Refining a nanobody against a bacterial leucine-rich repeat protein

A leucine in the last strand of the target offers a binder both a greasy side chain and a backbone open to hydrogen bonding. It lies near the C-terminus of a bacterial leucine-rich repeat domain-containing protein, and the binder here is a 126-residue nanobody. All structures and binding effects below are computed, and none is measured.

Target sequence: MERNEAYREAEQKIEAARRSGAKELDLSVRRGGYKTPKLTALPESLGQFTQLQSLNLTNNQLTTLPEWLGQLTQLQSLNLSTN

Starting nanobody: DVQLVESGGGLVQAGGSLRVSCAASGRTFGVVLSGWFRQAPGKEREFVAAIALTSDITYYADSVKGRFTISRDSAKNTVYLQMNSLKPEDTAVYYCAASETFELSRYSELGLYEYWGQGTQVTVSS

A model of the two together, with the target as the first chain:
Amino acid sequence: MERNEAYREAEQKIEAARRSGAKELDLSVRRGGYKTPKLTALPESLGQFTQLQSLNLTNNQLTTLPEWLGQLTQLQSLNLSTN
Amino acid sequence: DVQLVESGGGLVQAGGSLRVSCAASGRTFGVVLSGWFRQAPGKEREFVAAIALTSDITYYADSVKGRFTISRDSAKNTVYLQMNSLKPEDTAVYYCAASETFELSRYSELGLYEYWGQGTQVTVSS
Repeated sequence: MERNEAYREAEQKIEAARRSGAKELDLSVRRGGYKTPKLTALPESLGQFTQLQSLNLTNNQLTTLPEWLGQLTQLQSLNLSTN
Repeated sequence: DVQLVESGGGLVQAGGSLRVSCAASGRTFGVVLSGWFRQAPGKEREFVAAIALTSDITYYADSVKGRFTISRDSAKNTVYLQMNSLKPEDTAVYYCAASETFELSRYSELGLYEYWGQGTQVTVSS
């Protein structure tokens, strides 16, 4: 379980997007942000975002995907490039 | 650096069945979409089937629906294509493909797939 700065920022983005009714969530890390923390684990709160249709996880440091990710059955777009 | 290796091709009579396999190796973590394409002599490579690896949702070209089943081994990085009720028109080189990107509107597009195998020949005799 990794609760670094990126994890906490992702939790805030997830909460805000859920409350706004968003269907897209961008948790990617921009190129050139080498001092920007990267995700090593997905926040568990993401599993409750069942309306989500687009998830961008590009340029993070994920090495495993949680089983609950398959529960996001409305996903129409998922990007895991550069992990 | 994902490597895909197909196997299981061969000669089969019309009406018969054949299963082809695609073994993935290397940095497979981010692969979220796997599929099969085929190319008959003189024709363009065409979509056959795909599976979203996070949800196991499957997609098929109209020409193979009800006859072909794509699946994967839960314990391995292997994807299968079970081909039943084969017809001579199914004769082709079958290619395994994979992508680190899933897009519902693009799963049948060649350009979505970053990794490709060398292909396995399937020949259906009449």

Numbering is sequential along each chain and follows no antibody scheme. The leucine is target L78. CDR3 runs alongside its strand, with binder E100, F102 and L104 making backbone hydrogen bonds to target L80, L78 and Q76 respectively, while binder E103 bonds to target S77. In CDR1, V32 leans on target L78 and L80, F29 covers target L62 to L65 and N83, and R27 bonds to the backbone of that asparagine. Each design is built from the best so far, the parent, and compared with it.

Design 1. With E103D and L104R in CDR3, predicted binding is essentially unchanged. The shorter aspartate loses the hydrogen bond to target S77 and only grazes that residue and Q76. Arginine keeps the leucine's backbone bond and side-chain contact with target Q76. The S77 bond seems dispensable, at least in this combination, and the parent stays.

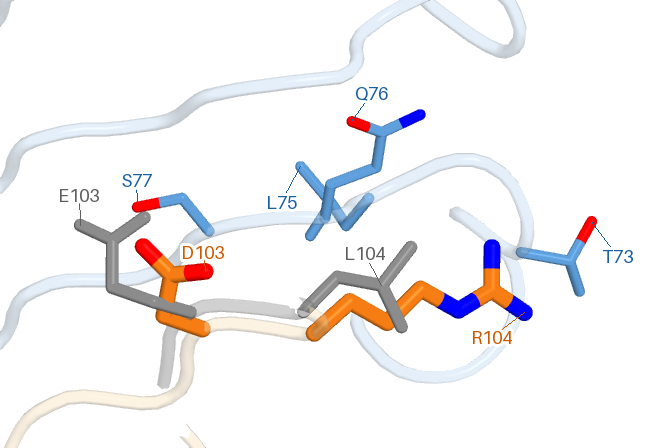
L104R and E103D beside target T73, L75, Q76 and S77, with old side chains in gray, new ones in orange and target residues in blue. Only one of the repeated predictions is pictured each time, with dashes for its possible hydrogen bonds; some don't hold up in repeat predictions, and the text doesn't count them.

Design 2. Pairing F29S in CDR1 with E103D gives what is expected to be a weaker binder, and neither swap is kept. The complex cannot be modelled reliably, so only the old contacts are known. Serine replaces a nonpolar cover over target L62 to L65 and N83 with a small polar group. Since E103D is tolerated in design 1, suspicion falls on F29S, though it is not tested alone.

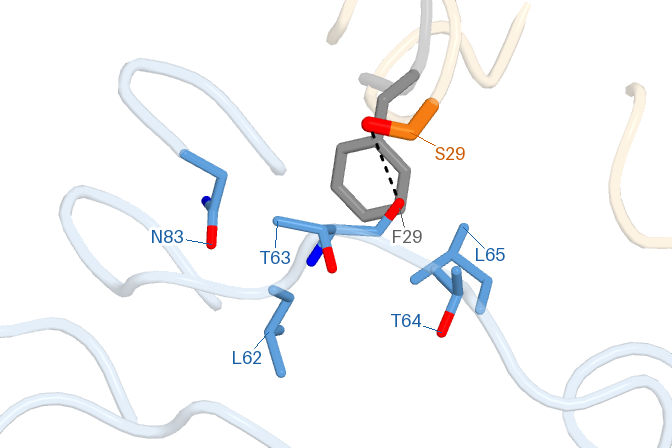
F29S with target L62, T63, T64, L65 and N83.

Design 3. A52L, in CDR2, is predicted to bind more tightly and becomes the parent. Neither alanine nor leucine makes lasting contact with the target, so the contacts do not explain the gain. The larger side chain may help support the loop from within the nanobody, but that is conjecture.

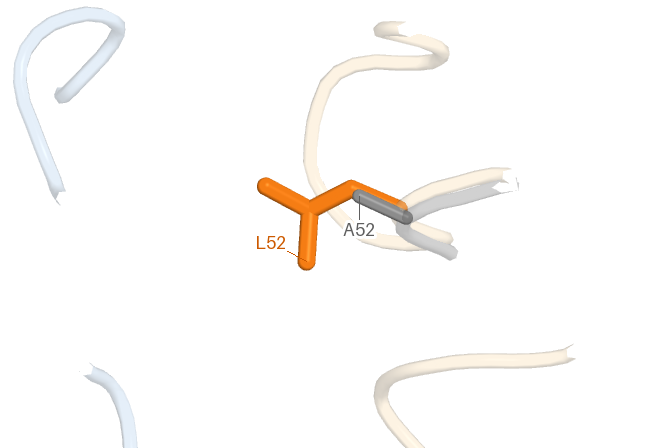
A52L, with no target residue near enough to draw.

Design 4. E100D and F102I together in CDR3 make predicted binding much weaker and are discarded. No trustworthy placement of the binder emerges. In the parent, both residues bond to the target strand through their backbones, while the glutamate rests against target S81 and the phenylalanine against Q76. Shortening one side chain and branching the other close to the backbone may upset that pairing, but their effects cannot be separated.

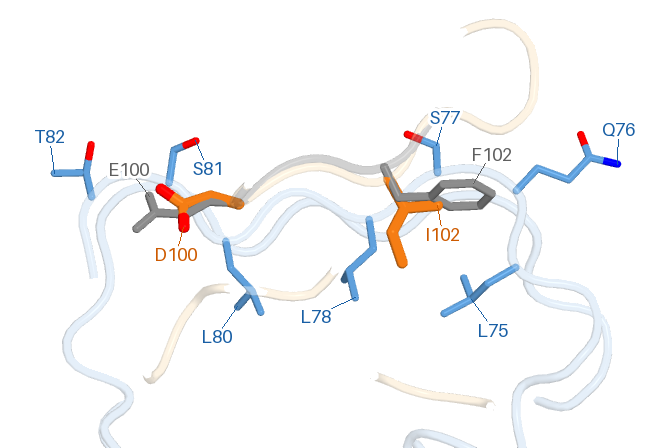
E100D and F102I along target L75 to L78 and L80 to T82.

Design 5. T54W in CDR2 and E114D in CDR3 leave predicted binding about where it was. Threonine only brushes target L69, G70 and L78, whereas tryptophan settles against L69, L75 and L78 and bonds to the backbone of L72. Binder I57 also gains contact with target T73, and the aspartate gives up a faint touch on target S81. The richer interface brings no net benefit, so the parent stands.

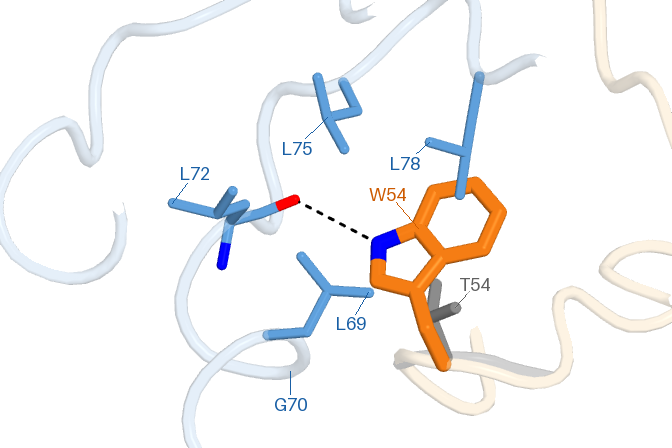
T54W among target L69, G70, L72, L75 and L78.

Design 6. The CDR2 swaps T54S and S55G yield a design predicted to bind far more weakly. Serine at 54 does contact target L69, but glycine at 55 retains only a trace of the old contact with target G70, and binder T101 comes away from target N79. Trimming both side chains, and adding glycine's flexibility, plausibly loosens the loop against the target's short helix. Both are dropped.

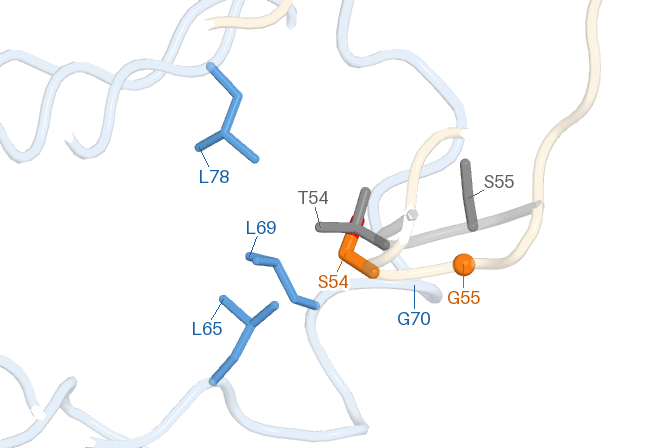
T54S and S55G near target L65, L69, G70 and L78.

Design 7. For T54Y alone, predicted binding is about the same, and the parent is retained. The ring lies against target L69, L75 and L78, a much fuller contact than threonine makes. As with tryptophan, there is room for an aromatic group among these leucines, but filling that room does not appear to be enough.

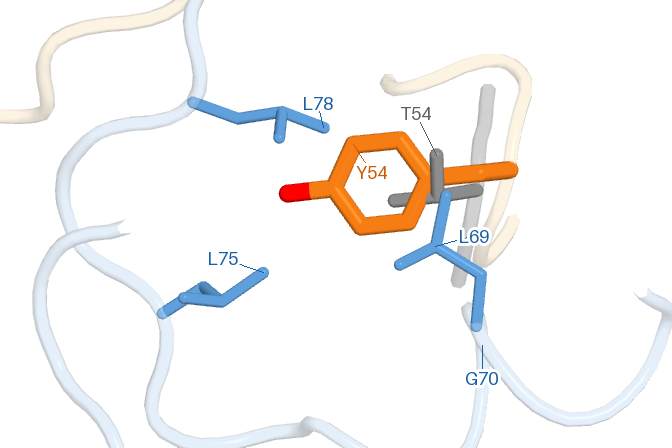
T54Y with target L69, G70, L75 and L78.

Design 8. When T54Y is combined with S55Q, predicted binding is stronger, and both swaps pass into the new parent. Serine at 55 simply rests against target G70. Glutamine keeps that contact, reaches target T73, and hydrogen bonds to the backbone of target L69 and L72. The tyrosine now sits against target L65 and L69, while CDR3 loses contacts from E100 to target S81 and from T101 to target N79. Comparison with design 7 credits the glutamine, at least alongside tyrosine. Its long, amide-tipped side chain probably suits the backbone groups exposed where the helix ends.

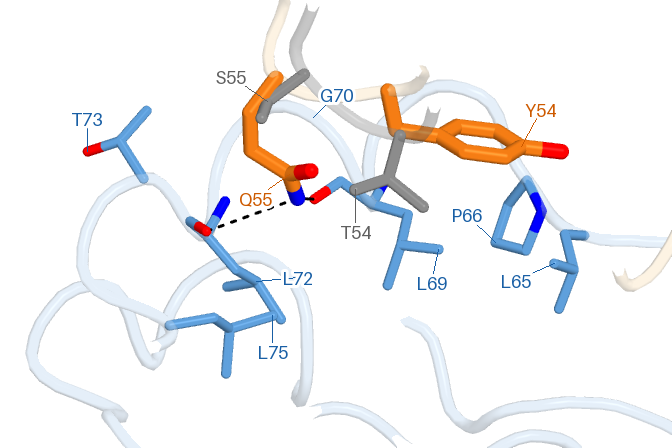
T54Y and S55Q beside target L65, L69, G70, L72 and T73.

Design 9. V32A in CDR1 leaves predicted binding unchanged and is not adopted. Alanine still meets target L78 and L80, and binder E100 regains its contact with target S81. A methyl group apparently serves as well as valine against this leucine pair.

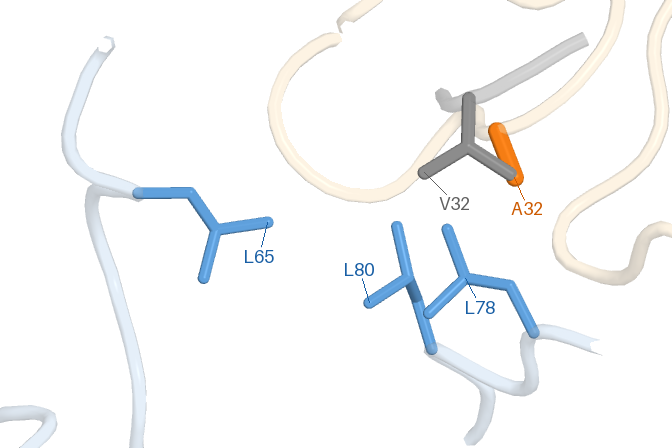
V32A facing target L65, L78 and L80.

Design 10. With T101I in CDR3, predicted binding is improved, and this becomes the parent. Threonine only skims target L78, N79 and S81, while isoleucine sits firmly against N79. Both branch at the beta carbon, a shape that favors an extended backbone. Exchanging the hydroxyl for hydrocarbon probably improves the fit against the asparagine while preserving that shape.

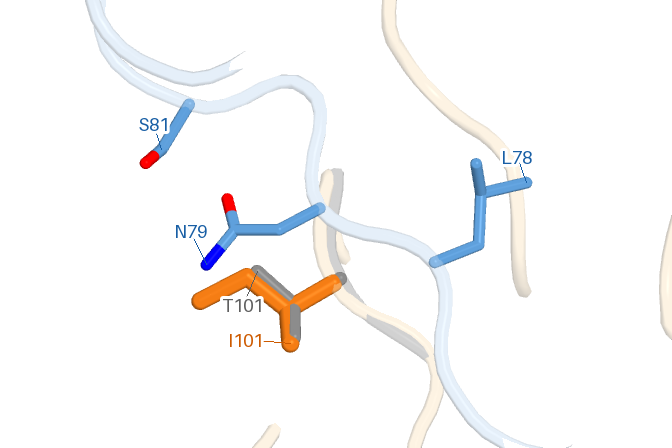
T101I next to target L78, N79 and S81.

Design 11. L110P, further along CDR3, has no appreciable effect on predicted binding, so the parent keeps its leucine. Neither residue engages the target in a sustained way, and this part of the loop seems able to absorb proline's backbone constraint.

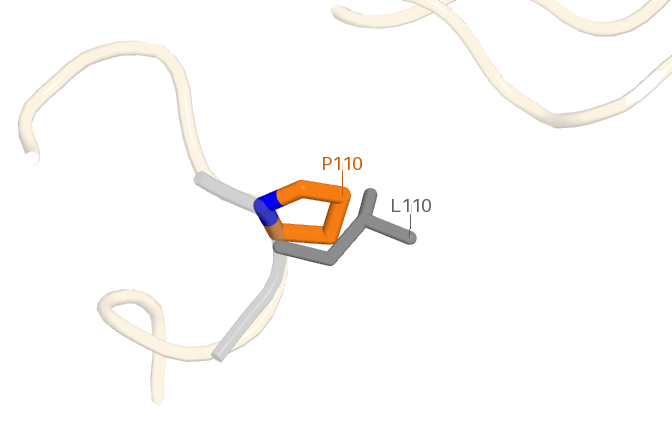
L110P, with no target residue within drawing distance.

Design 12. I101V is expected to bind about as well as the parent, which stays in place. Valine maintains the contact with target N79 despite being one carbon smaller. This fits the idea that a compact, branched, nonpolar side chain matters more here than isoleucine's extra reach.

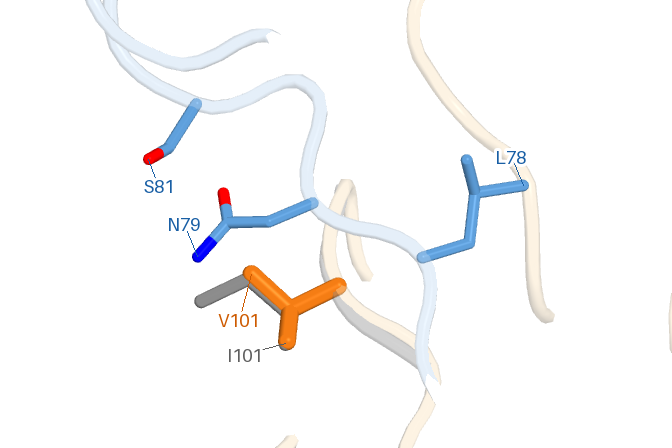
I101V next to target L78, N79 and S81.

Design 13. After L104I, predicted binding is again unchanged, and the swap is set aside. The backbone bond and side-chain contact with target Q76 both survive, although binder Q55 slips off target T73. With arginine also accepted in design 1, this position appears to work largely through its backbone.

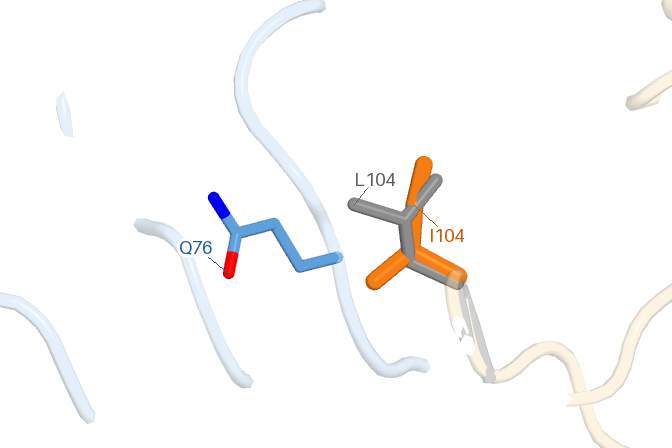
L104I against target Q76.

Design 14. I101F is expected to be a much weaker binder and is not kept. The ring still contacts target N79, and neighboring binder F102 even gains contacts with target L75, S77 and L78. However, binder Q55 loses its bond to target L72 and its contact with T73, and the packing of binder E100 against target L80 disappears. A bulky ring at 101 may shift the whole nanobody enough to loosen the hold of CDR2.

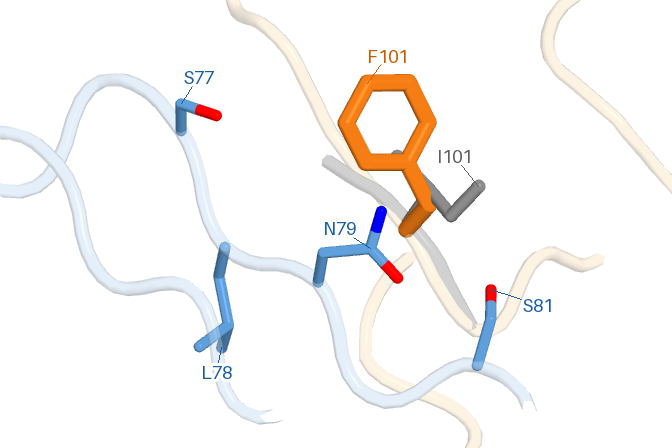
I101F over target S77, L78, N79 and S81.

Design 15. With Q55T, predicted binding is greatly reduced, so the glutamine stays. Threonine still touches target G70 and T73 but makes neither backbone bond, to L69 or to L72. Elsewhere, binder F29 picks up target L65, and binder E100 trades side-chain contact with target L80 for S81. This single swap suggests that the value of Q55 lies in hydrogen bonds that a short hydroxyl side chain cannot reach far enough to make.

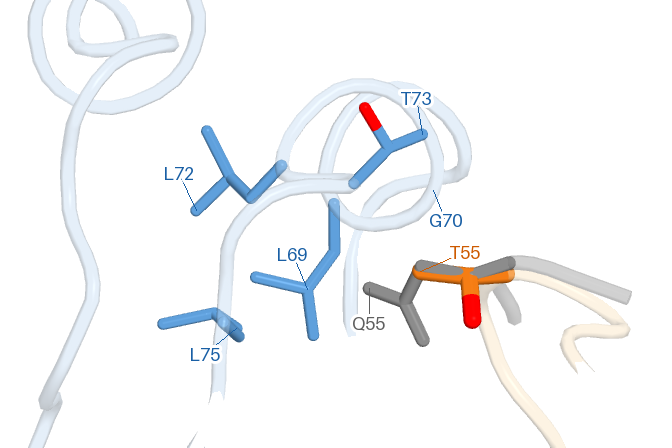
Q55T with target L69, G70, L72, T73 and L75.

Design 16. I57L, also in CDR2, is predicted to bind much more weakly and goes no further. Isoleucine makes only a glancing contact with target T73, and leucine loses even that. Binder Q55 also loses its bond to target L69, while binder F29 and E100 shift as in design 15. So light a direct contact hardly explains the drop, and isoleucine's branching may instead help hold the loop where Q55 can bond.

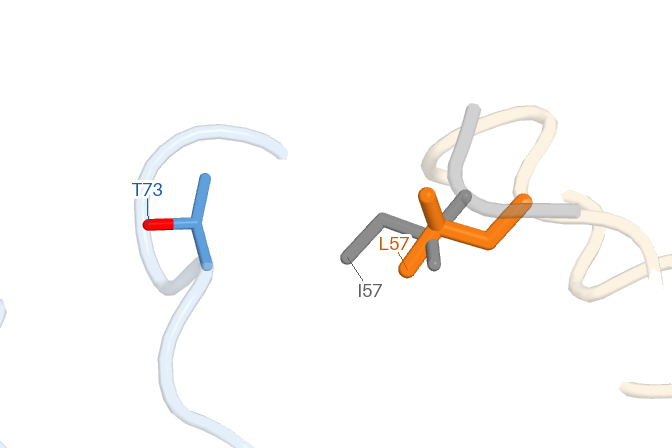
I57L near target T73.

Design 17. Combining Q55N in CDR2 with L104Y in CDR3 makes predicted binding far weaker, and the parent is retained. Asparagine offers the same amide as glutamine on a shorter stalk, and keeps only the contact with target G70. Tyrosine at 104 preserves both interactions with target Q76. Binder Y54 moves from target L65 toward L75 and L78, binder F29 gains target L65, and binder E100 loses packing against target L80. Given design 15, the lost bonds at 55 are the likelier cause, though L104Y may contribute.

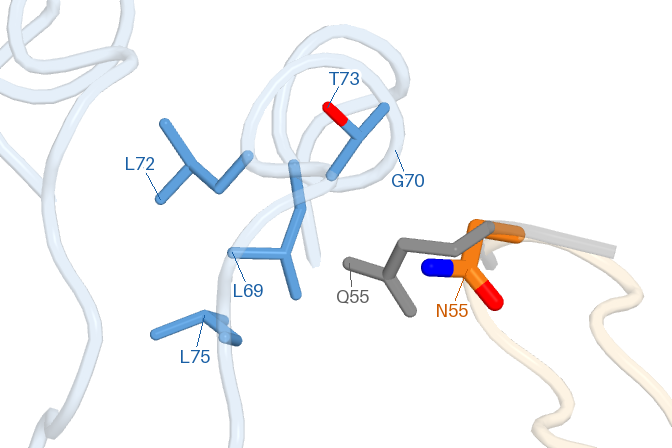
Q55N with target L69, G70, L72, T73 and L75.

Design 18. F29P leaves predicted binding much the same and is not carried forward. Of the phenylalanine's contacts with target L62, T63, T64 and N83, proline keeps only T63, while binder E100 regains target S81. The broad aromatic cover is therefore not essential in this parent. Proline is nonpolar and rigid, which may let it serve where the serine of design 2 seemingly does not.

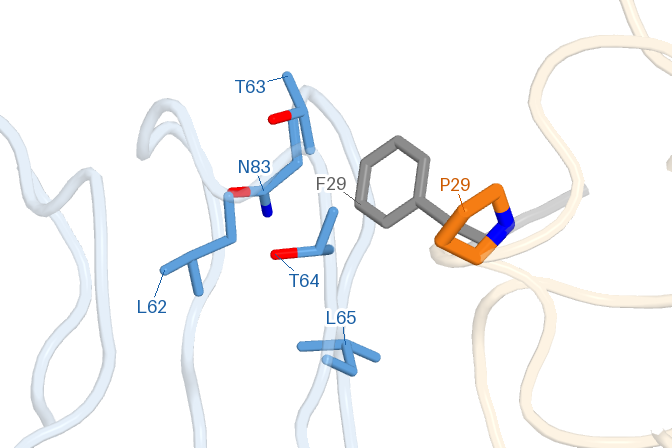
F29P with target L62, T63, T64, L65 and N83.

Design 19. With G30S and L33I in CDR1, predicted binding is unchanged, and the parent stays. Glycine brushes target L65 and L80, serine only L80, and position 33 stays clear of the target either way. Binder F29 and E100 shift as in design 15. Binder Q55 loses its bond to target L72 and its contact with T73 but keeps the bond to L69. That loss is tolerable here, so it probably cannot explain design 14 by itself.

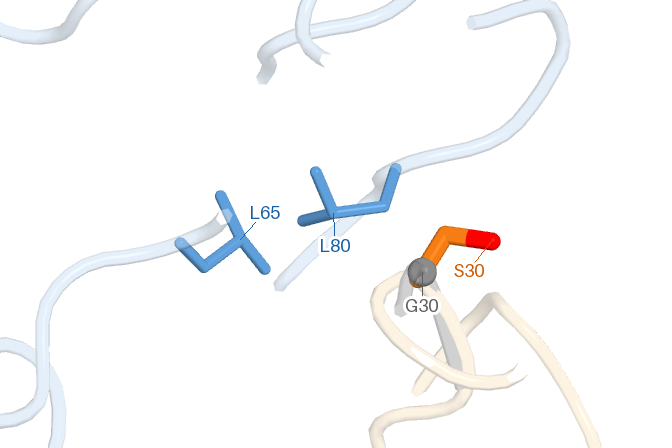
G30S near target L65 and L80.

The best design overall is design 10, carrying A52L, T54Y, S55Q and T101I. It has a confidently modelled interface and is predicted to bind much more tightly than the starting nanobody.

Final nanobody: DVQLVESGGGLVQAGGSLRVSCAASGRTFGVVLSGWFRQAPGKEREFVAAILLYQDITYYADSVKGRFTISRDSAKNTVYLQMNSLKPEDTAVYYCAASEIFELSRYSELGLYEYWGQGTQVTVSS

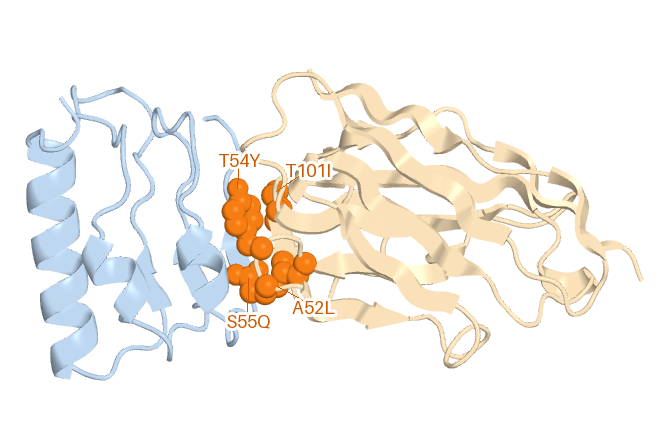
The final complex, with the target in pale blue, the binder in pale orange and side chains that differ from the start as orange spheres.

The predictions favor a binder that grips both the target's last strand and the end of the preceding helix. Along the strand, they favor backbone pairing from binder 100, 102 and 104 to target L80, L78 and Q76, with glutamate and phenylalanine retained at 100 and 102. Binder 101 does best with isoleucine or valine against target N79, whereas 103 and 104 allow some variation.

At the helix, the favored residue is glutamine at binder 55, long enough to bond to the backbone of target L69 and L72. It is accompanied by tyrosine at 54 against target L65 and L69, isoleucine at 57, and leucine at 52, whose predicted benefit involves no direct contact. CDR1 keeps R27 bonded to target N83 and appears more accommodating, taking phenylalanine or proline at 29 and valine or alanine at 32.

The predictions argue against shortening Q55, placing phenylalanine at 101 or leucine at 57, and making the pairs T54S with S55G, E100D with F102I, or F29S with E103D. Added contact alone does not reliably improve predicted binding on this surface, where side-chain reach and shape seem to count for more.